Point mutations in a nanobody against a Streptomycetaceae Uma2 family endonuclease

Target, a Uma2 family endonuclease (possibly one domain of it): MTAEPVMEPAKAMDPVDLLIAFEEASDEPIRPQYIEGMVIVPPQPDDEHNDLGAELYFQLRSAGFRLAGFGNGYRYGPKGEETRALLIPDFYVRHRRPSDVDEAYRKAHKGWYPVDMLALAGEVTSSNHEVDSGPKYRAHAAAGVPVHVLIHRKGDKAYAFSDPVSHEGDPRYKTTSEVKLGNPLPLPSPYPALDTSAPLRG

Starting nanobody: QVQLQESGGGLVQPGGSLRLSCAASGFPVSRGFLSWVRQAPGEGREWVSSIVGKTGRTYYADSVKGRFTIARDNVKNTLYLLMDSLKSDDTAVYYCARLDLKTGTTSWGQGTQVTVSS

Modelled complex:
Amino acid sequence: MTAEPVMEPAKAMDPVDLLIAFEEASDEPIRPQYIEGMVIVPPQPDDEHNDLGAELYFQLRSAGFRLAGFGNGYRYGPKGEETRALLIPDFYVRHRRPSDVDEAYRKAHKGWYPVDMLALAGEVTSSNHEVDSGPKYRAHAAAGVPVHVLIHRKGDKAYAFSDPVSHEGDPRYKTTSEVKLGNPLPLPSPYPALDTSAPLRG
Amino acid sequence: QVQLQESGGGLVQPGGSLRLSCAASGFPVSRGFLSWVRQAPGEGREWVSSIVGKTGRTYYADSVKGRFTIARDNVKNTLYLLMDSLKSDDTAVYYCARLDLKTGTTSWGQGTQVTVSS
Repeated sequence: MTAEPVMEPAKAMDPVDLLIAFEEASDEPIRPQYIEGMVIVPPQPDDEHNDLGAELYFQLRSAGFRLAGFGNGYRYGPKGEETRALLIPDFYVRHRRPSDVDEAYRKAHKGWYPVDMLALAGEVTSSNHEVDSGPKYRAHAAAGVPVHVLIHRKGDKAYAFSDPVSHEGDPRYKTTSEVKLGNPLPLPSPYPALDTSAPLRG
Repeated sequence: QVQLQESGGGLVQPGGSLRLSCAASGFPVSRGFLSWVRQAPGEGREWVSSIVGKTGRTYYADSVKGRFTIARDNVKNTLYLLMDSLKSDDTAVYYCARLDLKTGTTSWGQGTQVTVSS
């Protein structure tokens, strides 16, 4: 599904309020996201997308990362300033469980946690989604998320990005690991390499 | 087929009032994300106000908050913009627009001219 946003409200409305308005306007349950001035309504994910995300989450949990998770939305942007993105990573690792300050932040931002909780952000692409490989990469780097994992299904690749920098408004990661899907994806310490051979074939 | 037709524009003095109408067909105004957007000569389009069709919740640009009211009439299937305390900066062509969240497409009317002449 293509999310061709109404550009005028996306430029002027508070992004949190805009997403609530889109949720309320929809006849179907949706979890919209916001990035680079656009509202994104992700397509309904297929079985493989869901299995890959769940499998990678499980590997992180099994390796002892009790703060691995999925389902939360995060607000990207400086505290007290304009919202730059509102994203729901397919899986992640948090630095911490939400503190009282984090929960107050979430309440003030109508359900969105502060992005500084994220130690690792993981994305699994849909078959023709370029949002995951461009705009989301930039958002994670600009927010200083230490590790970003991208499973690029169409390109048959997995990536691990680390060492975020944002010089002269050019957010990027200085370090990239890349493997063909099916091979172990190295991650920076203390994370294990991720097994990208997909869930059980049946 | 979705169609939108604006009316009610005209020439008004500063401090005056107008009511714009947008007659809708092909969808009920009780559904979707409905907006008024304006464009002054030589400018980009500027969002003015929106209403969520299902809930009636309204949103306004800071430049019009307190002066403009968006409303709808589900029986007449019509969207309105009530404009009070008009200023010369409000001079523009006013469009109504509907975003269909199922398809991601936006439908636009042809616009109605509002001129606030000092």

Numbering is sequential along each chain, with no antibody scheme applied. The site centered on a target helix carrying A21, F22, E24 and A25, flanked by the target's N-terminal loop and by S26 and D27. It offered a mostly hydrophobic surface with an acidic edge. All structures and effects described here came from a structural model, so they are plausible predictions that have not been verified by experiment. Each design was made from the current lead and compared with it, beginning with the starting nanobody.

We tried T103N, and binding held about steady, per the model. Neither threonine nor asparagine kept a lasting contact with the target from this CDR3 position. Binder T55 lost its packing against target E24 at no evident cost, and the mutation was not kept.

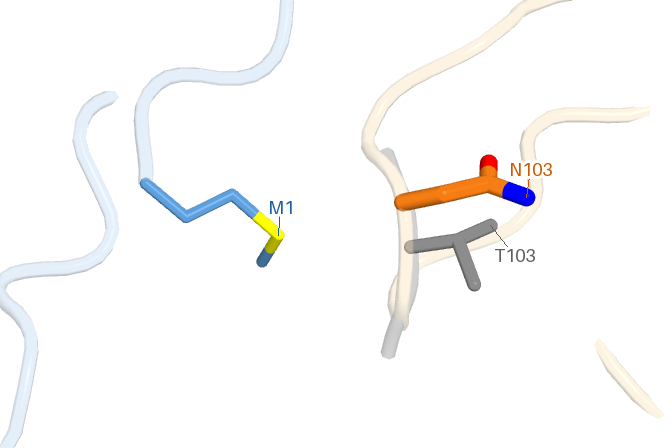
T103N near target M1, with the old side chain in gray, the new one in orange and the target in blue. In every panel, a dashed line is a polar contact in that particular model; the text follows the consensus of the predictions, so the two can differ.

Introducing F33V gave a steep decline in predicted binding. In CDR1, the phenylalanine had rested against target P9, A21 and F22, whereas the valine variant could not be placed reliably. Valine is hydrophobic too, but probably too short to reach across that patch. F33 stayed.

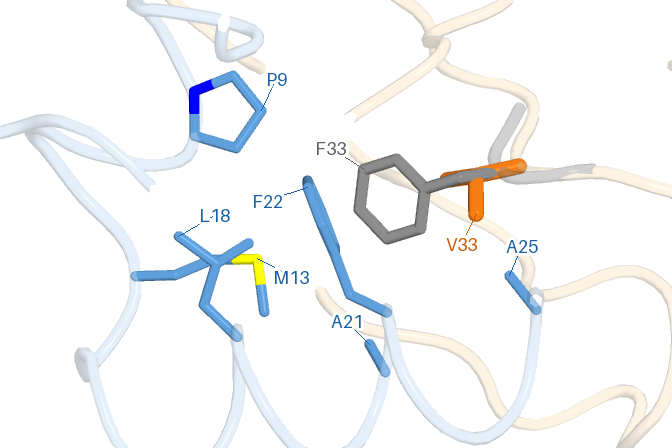
F33V laid onto the earlier design's pose, with target P9, M13, L18, A21, F22 and A25.

In our computational screen, Y59S was predicted to weaken binding. This CDR2 tyrosine had covered target M13 and A21, and with serine the model found no dependable docking arrangement. A small polar side chain would presumably leave those nonpolar groups uncovered, and the design was set aside.

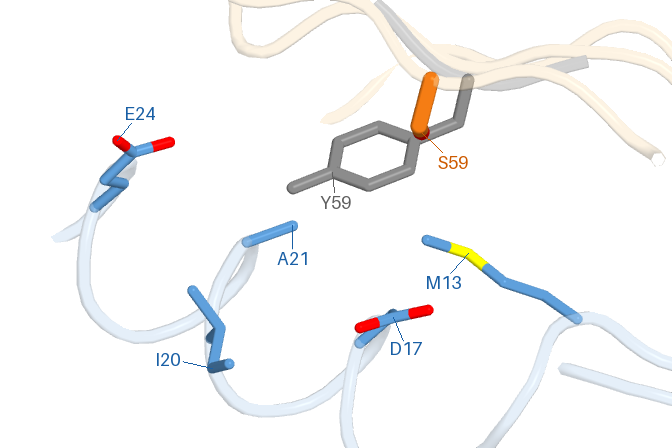
Y59S with target M13, D17, I20, A21 and E24.

What Y59R produced was much weaker modelled binding, again without a trustworthy pose. Arginine has plenty of length, but it would bring a charge to the spot where tyrosine met target M13 and A21. The cost of stripping water from that charge may explain the result. Tyrosine was retained.

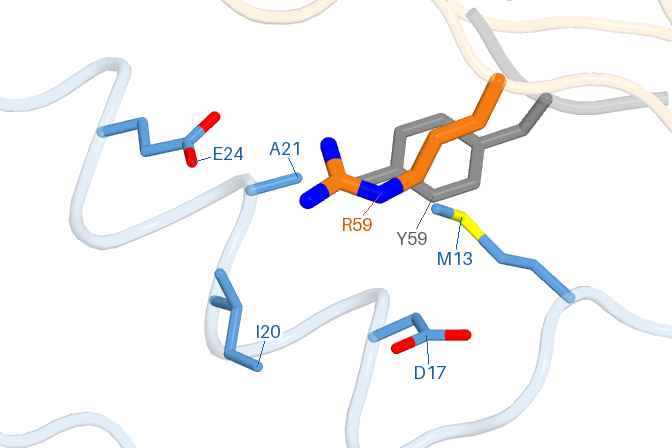
Y59R with target M13, D17, I20, A21 and E24.

We tried Y59M, and binding dropped, per the model. Methionine lay against target M13 and A21 just as tyrosine had, so the contacts alone did not explain the loss. Its greater flexibility may have made it costlier to hold in place. The current lead was unchanged.

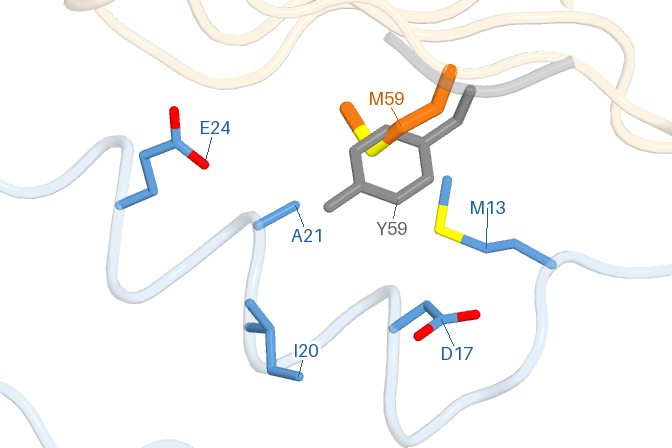
Y59M with target M13, D17, I20, A21 and E24.

Introducing G104L brought an improvement in predicted binding. The CDR3 glycine had only grazed target T2 and E4, while leucine settled against target M1, T2 and V41. Adding a hydrophobic side chain where there had been none likely buried more surface, outweighing the lost packing between binder T55 and target E24. This design became the current lead.

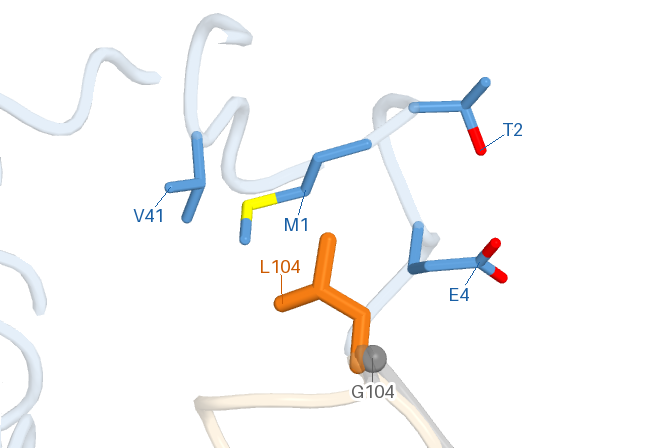
G104L with target M1, T2, E4 and V41.

In our screen, Y59L was predicted to leave binding essentially unchanged. Tyrosine in the current lead touched target M13, D17 and A21, whereas leucine met D17 and L18 in a shifted pose. Binder T55 gained a hydrogen bond and packing with target E24, binder R57 reached target A21, and binder W47 lost target A12. These changes seemed to cancel out, and Y59 stayed.

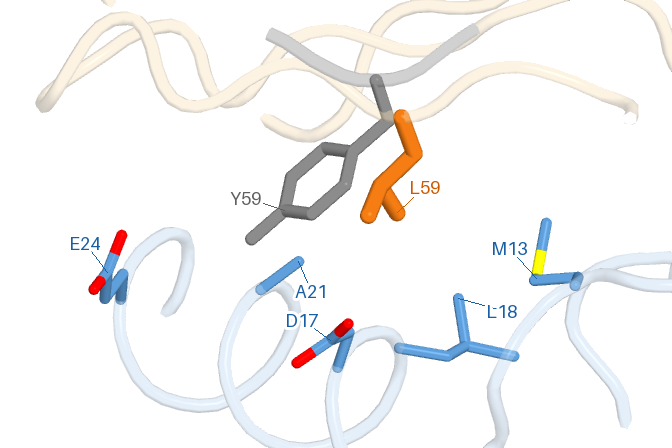
Y59L with target M13, D17, L18, A21 and E24.

What L101I produced was practically unaltered binding in the model. The CDR3 leucine sat against target F22 and A25, and isoleucine kept both while adding S26. Binder T55 and R57 picked up packing with target E24, but binder L104 lost target M1. With no net benefit, the mutation was left out.

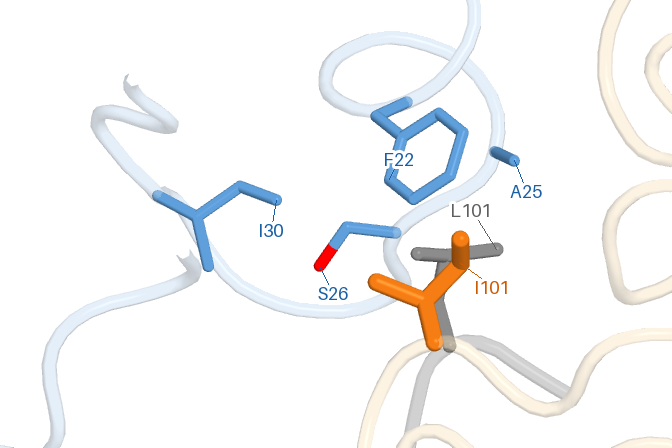
L101I with target F22, A25, S26 and I30.

We tried L99I, and binding rose, per the model. Leucine at this CDR3 position had contacted only target F22 in the current lead, while isoleucine reached both F22 and V6. The two side chains are the same size, so branching closer to the backbone probably gave a better fit. The current lead was now G104L+L99I.

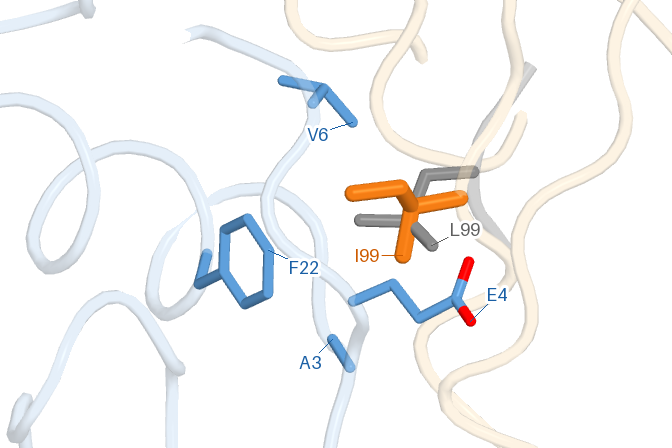
L99I with target A3, E4, V6 and F22.

Introducing T103N on this background gave no real shift in predicted binding. Threonine had no stable partner, asparagine merely brushed target M1, and binder I99 lost its contact with target V6. That loss made little difference, which cautions against crediting V6 alone for the L99I gain. T103 was retained.

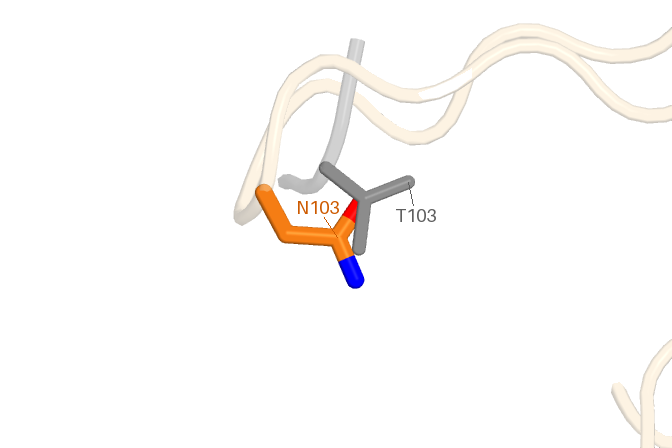
T103N, with no target residue close enough to be drawn.

In our screen, R31I was predicted to leave binding about where it was. The CDR1 arginine had formed a salt bridge with target D27, and isoleucine made no consistent contact in its place. Salt bridges near solvent often add little, because both charges are already well hydrated, and that may have applied here. R31 stayed.

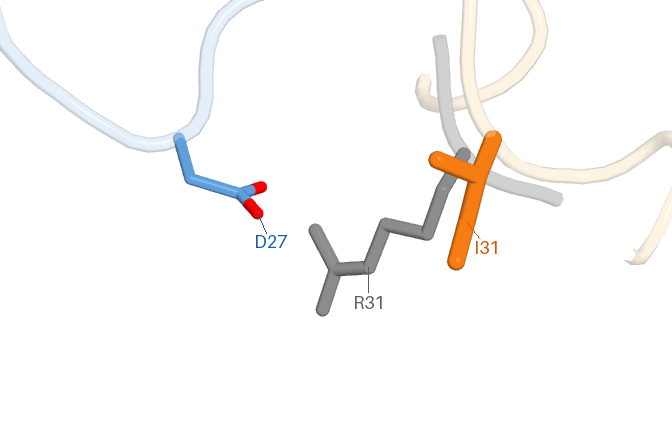
R31I with target D27.

What K102S produced was much the same computed binding. This CDR3 lysine had only a glancing contact with target D27, and serine had no regular partner at all. The positive charge apparently contributed little despite the nearby acid, and the mutation was not carried forward.

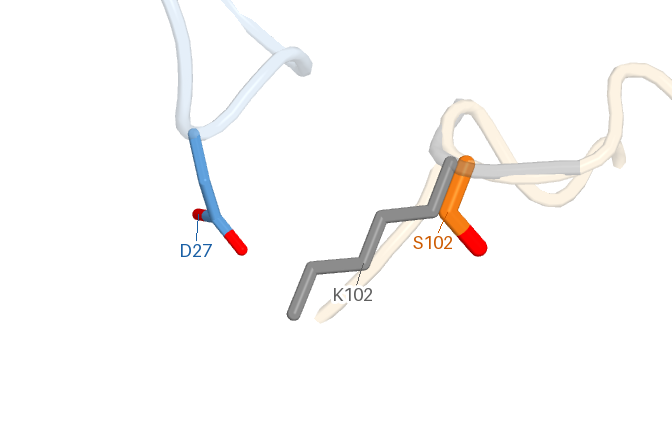
K102S with target D27.

We tried F33L, and binding strengthened, per the model. Phenylalanine in the current lead touched target M13, L18, A21 and F22, while leucine touched just A21 and F22, so added contacts could not explain the gain. Leucine may have fitted against the helix more comfortably than the ring while keeping the reach that valine lacked, although valine was tested on a different background. The current lead became G104L+L99I+F33L.

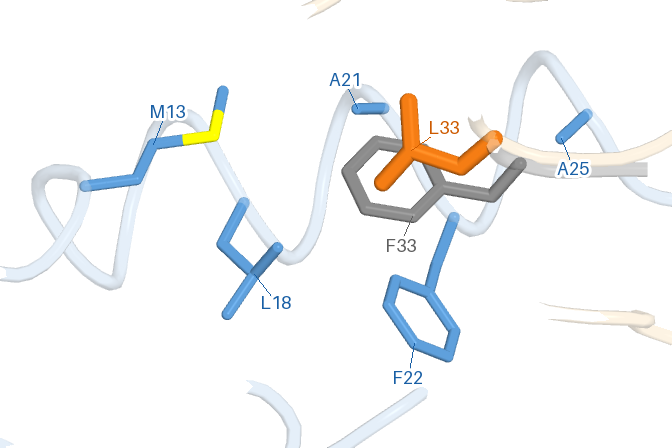
F33L with target M13, L18, A21, F22 and A25.

Introducing T55D caused a sharp decline in predicted binding. The CDR2 threonine had only skimmed target E24, and aspartate put a negative charge beside that glutamate, making repulsion the likely cause. In the framework, binder V37 lost target M7 and binder E43 lost its salt bridge to target K11. A new backbone hydrogen bond between binder R45 and target K11, plus packing of binder R57 against target E24, did not compensate. T55 was kept.

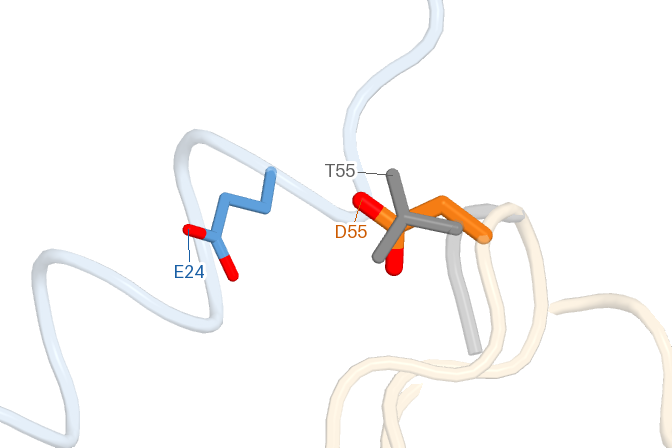
T55D with target E24.

In our screen, L101I on the updated lead was again predicted to make little difference to binding. Both side chains lay against target F22, A25 and S26. Unlike position 99, this position seemed indifferent to where the side chain branched, and leucine remained.

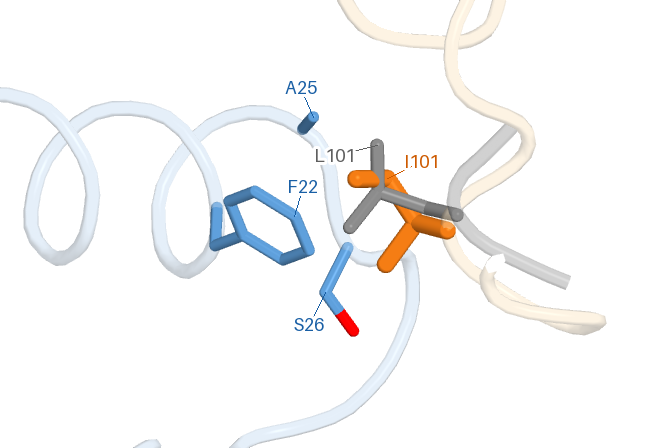
L101I with target F22, A25 and S26.

What V52R produced was far weaker modelled binding. The CDR2 valine had nestled against target A21, E24 and A25, and the arginine variant had no reliable placement. Alanines let a binder approach a helix closely, so there was probably no room for a long charged side chain, even with target E24 nearby. V52 stayed.

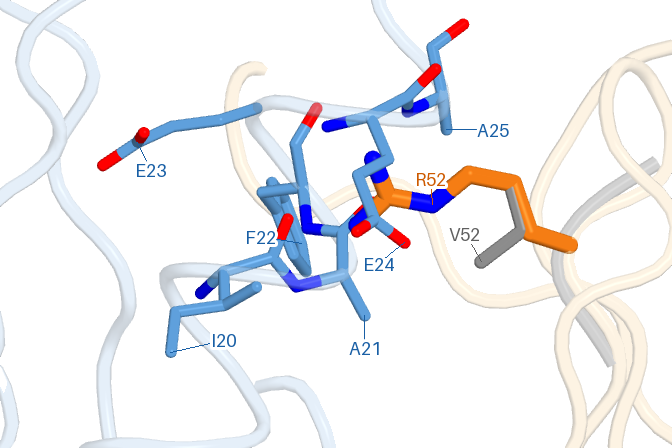
V52R laid onto the earlier design's pose, with target I20 through A25.

We tried K54S, and binding fell, per the model. The CDR2 lysine had hydrogen bonded to the backbone of target S26, whereas serine bonded to the backbone of target E24. Binder V37 also lost target M7, and the salt bridge from binder E43 to target K11 disappeared. The shorter side chain may have changed how the nanobody sat, and it was not adopted.

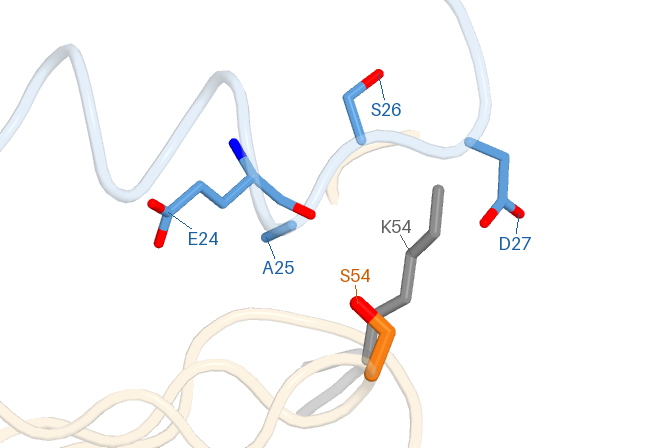
K54S with target E24, A25, S26 and D27.

The best design overall was F33L+L99I+G104L, which was predicted to bind far better than the start and had a confidently modelled interface.

Final nanobody: QVQLQESGGGLVQPGGSLRLSCAASGFPVSRGLLSWVRQAPGEGREWVSSIVGKTGRTYYADSVKGRFTIARDNVKNTLYLLMDSLKSDDTAVYYCARIDLKTLTTSWGQGTQVTVSS

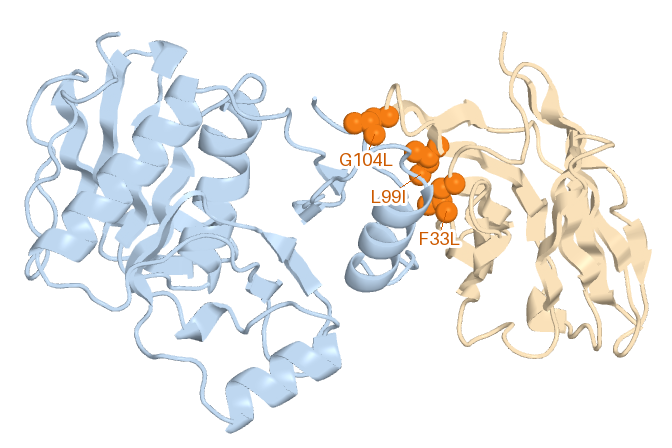
The final complex, with the target in pale blue, the binder in pale orange and the side chains of F33L, L99I and G104L as orange spheres.

For this target, the predictions favored a cluster of medium-sized aliphatic side chains around target F22. That meant leucine at binder position 33, isoleucine at 99, either one at 101, and leucine at 104, which in the final complex touched target A3, F22 and V41. Beside that cluster, they favored a compact valine at 52 and tyrosine at 59, where leucine was the only tested substitute to break even.

Around the edge, the favored design paired binder K54 with the backbone of target S26 and binder R57 with target E24. Framework residues V37, E43, E46 and W47 held the target's N-terminal loop, though neither they nor R57 were tested by mutation. Binder positions 31, 102 and 103 tolerated the changes tried. The predictions argued against valine at 33, arginine at 52, serine at 54, and serine, methionine or arginine at 59, as well as a negative charge at 55 next to target E24.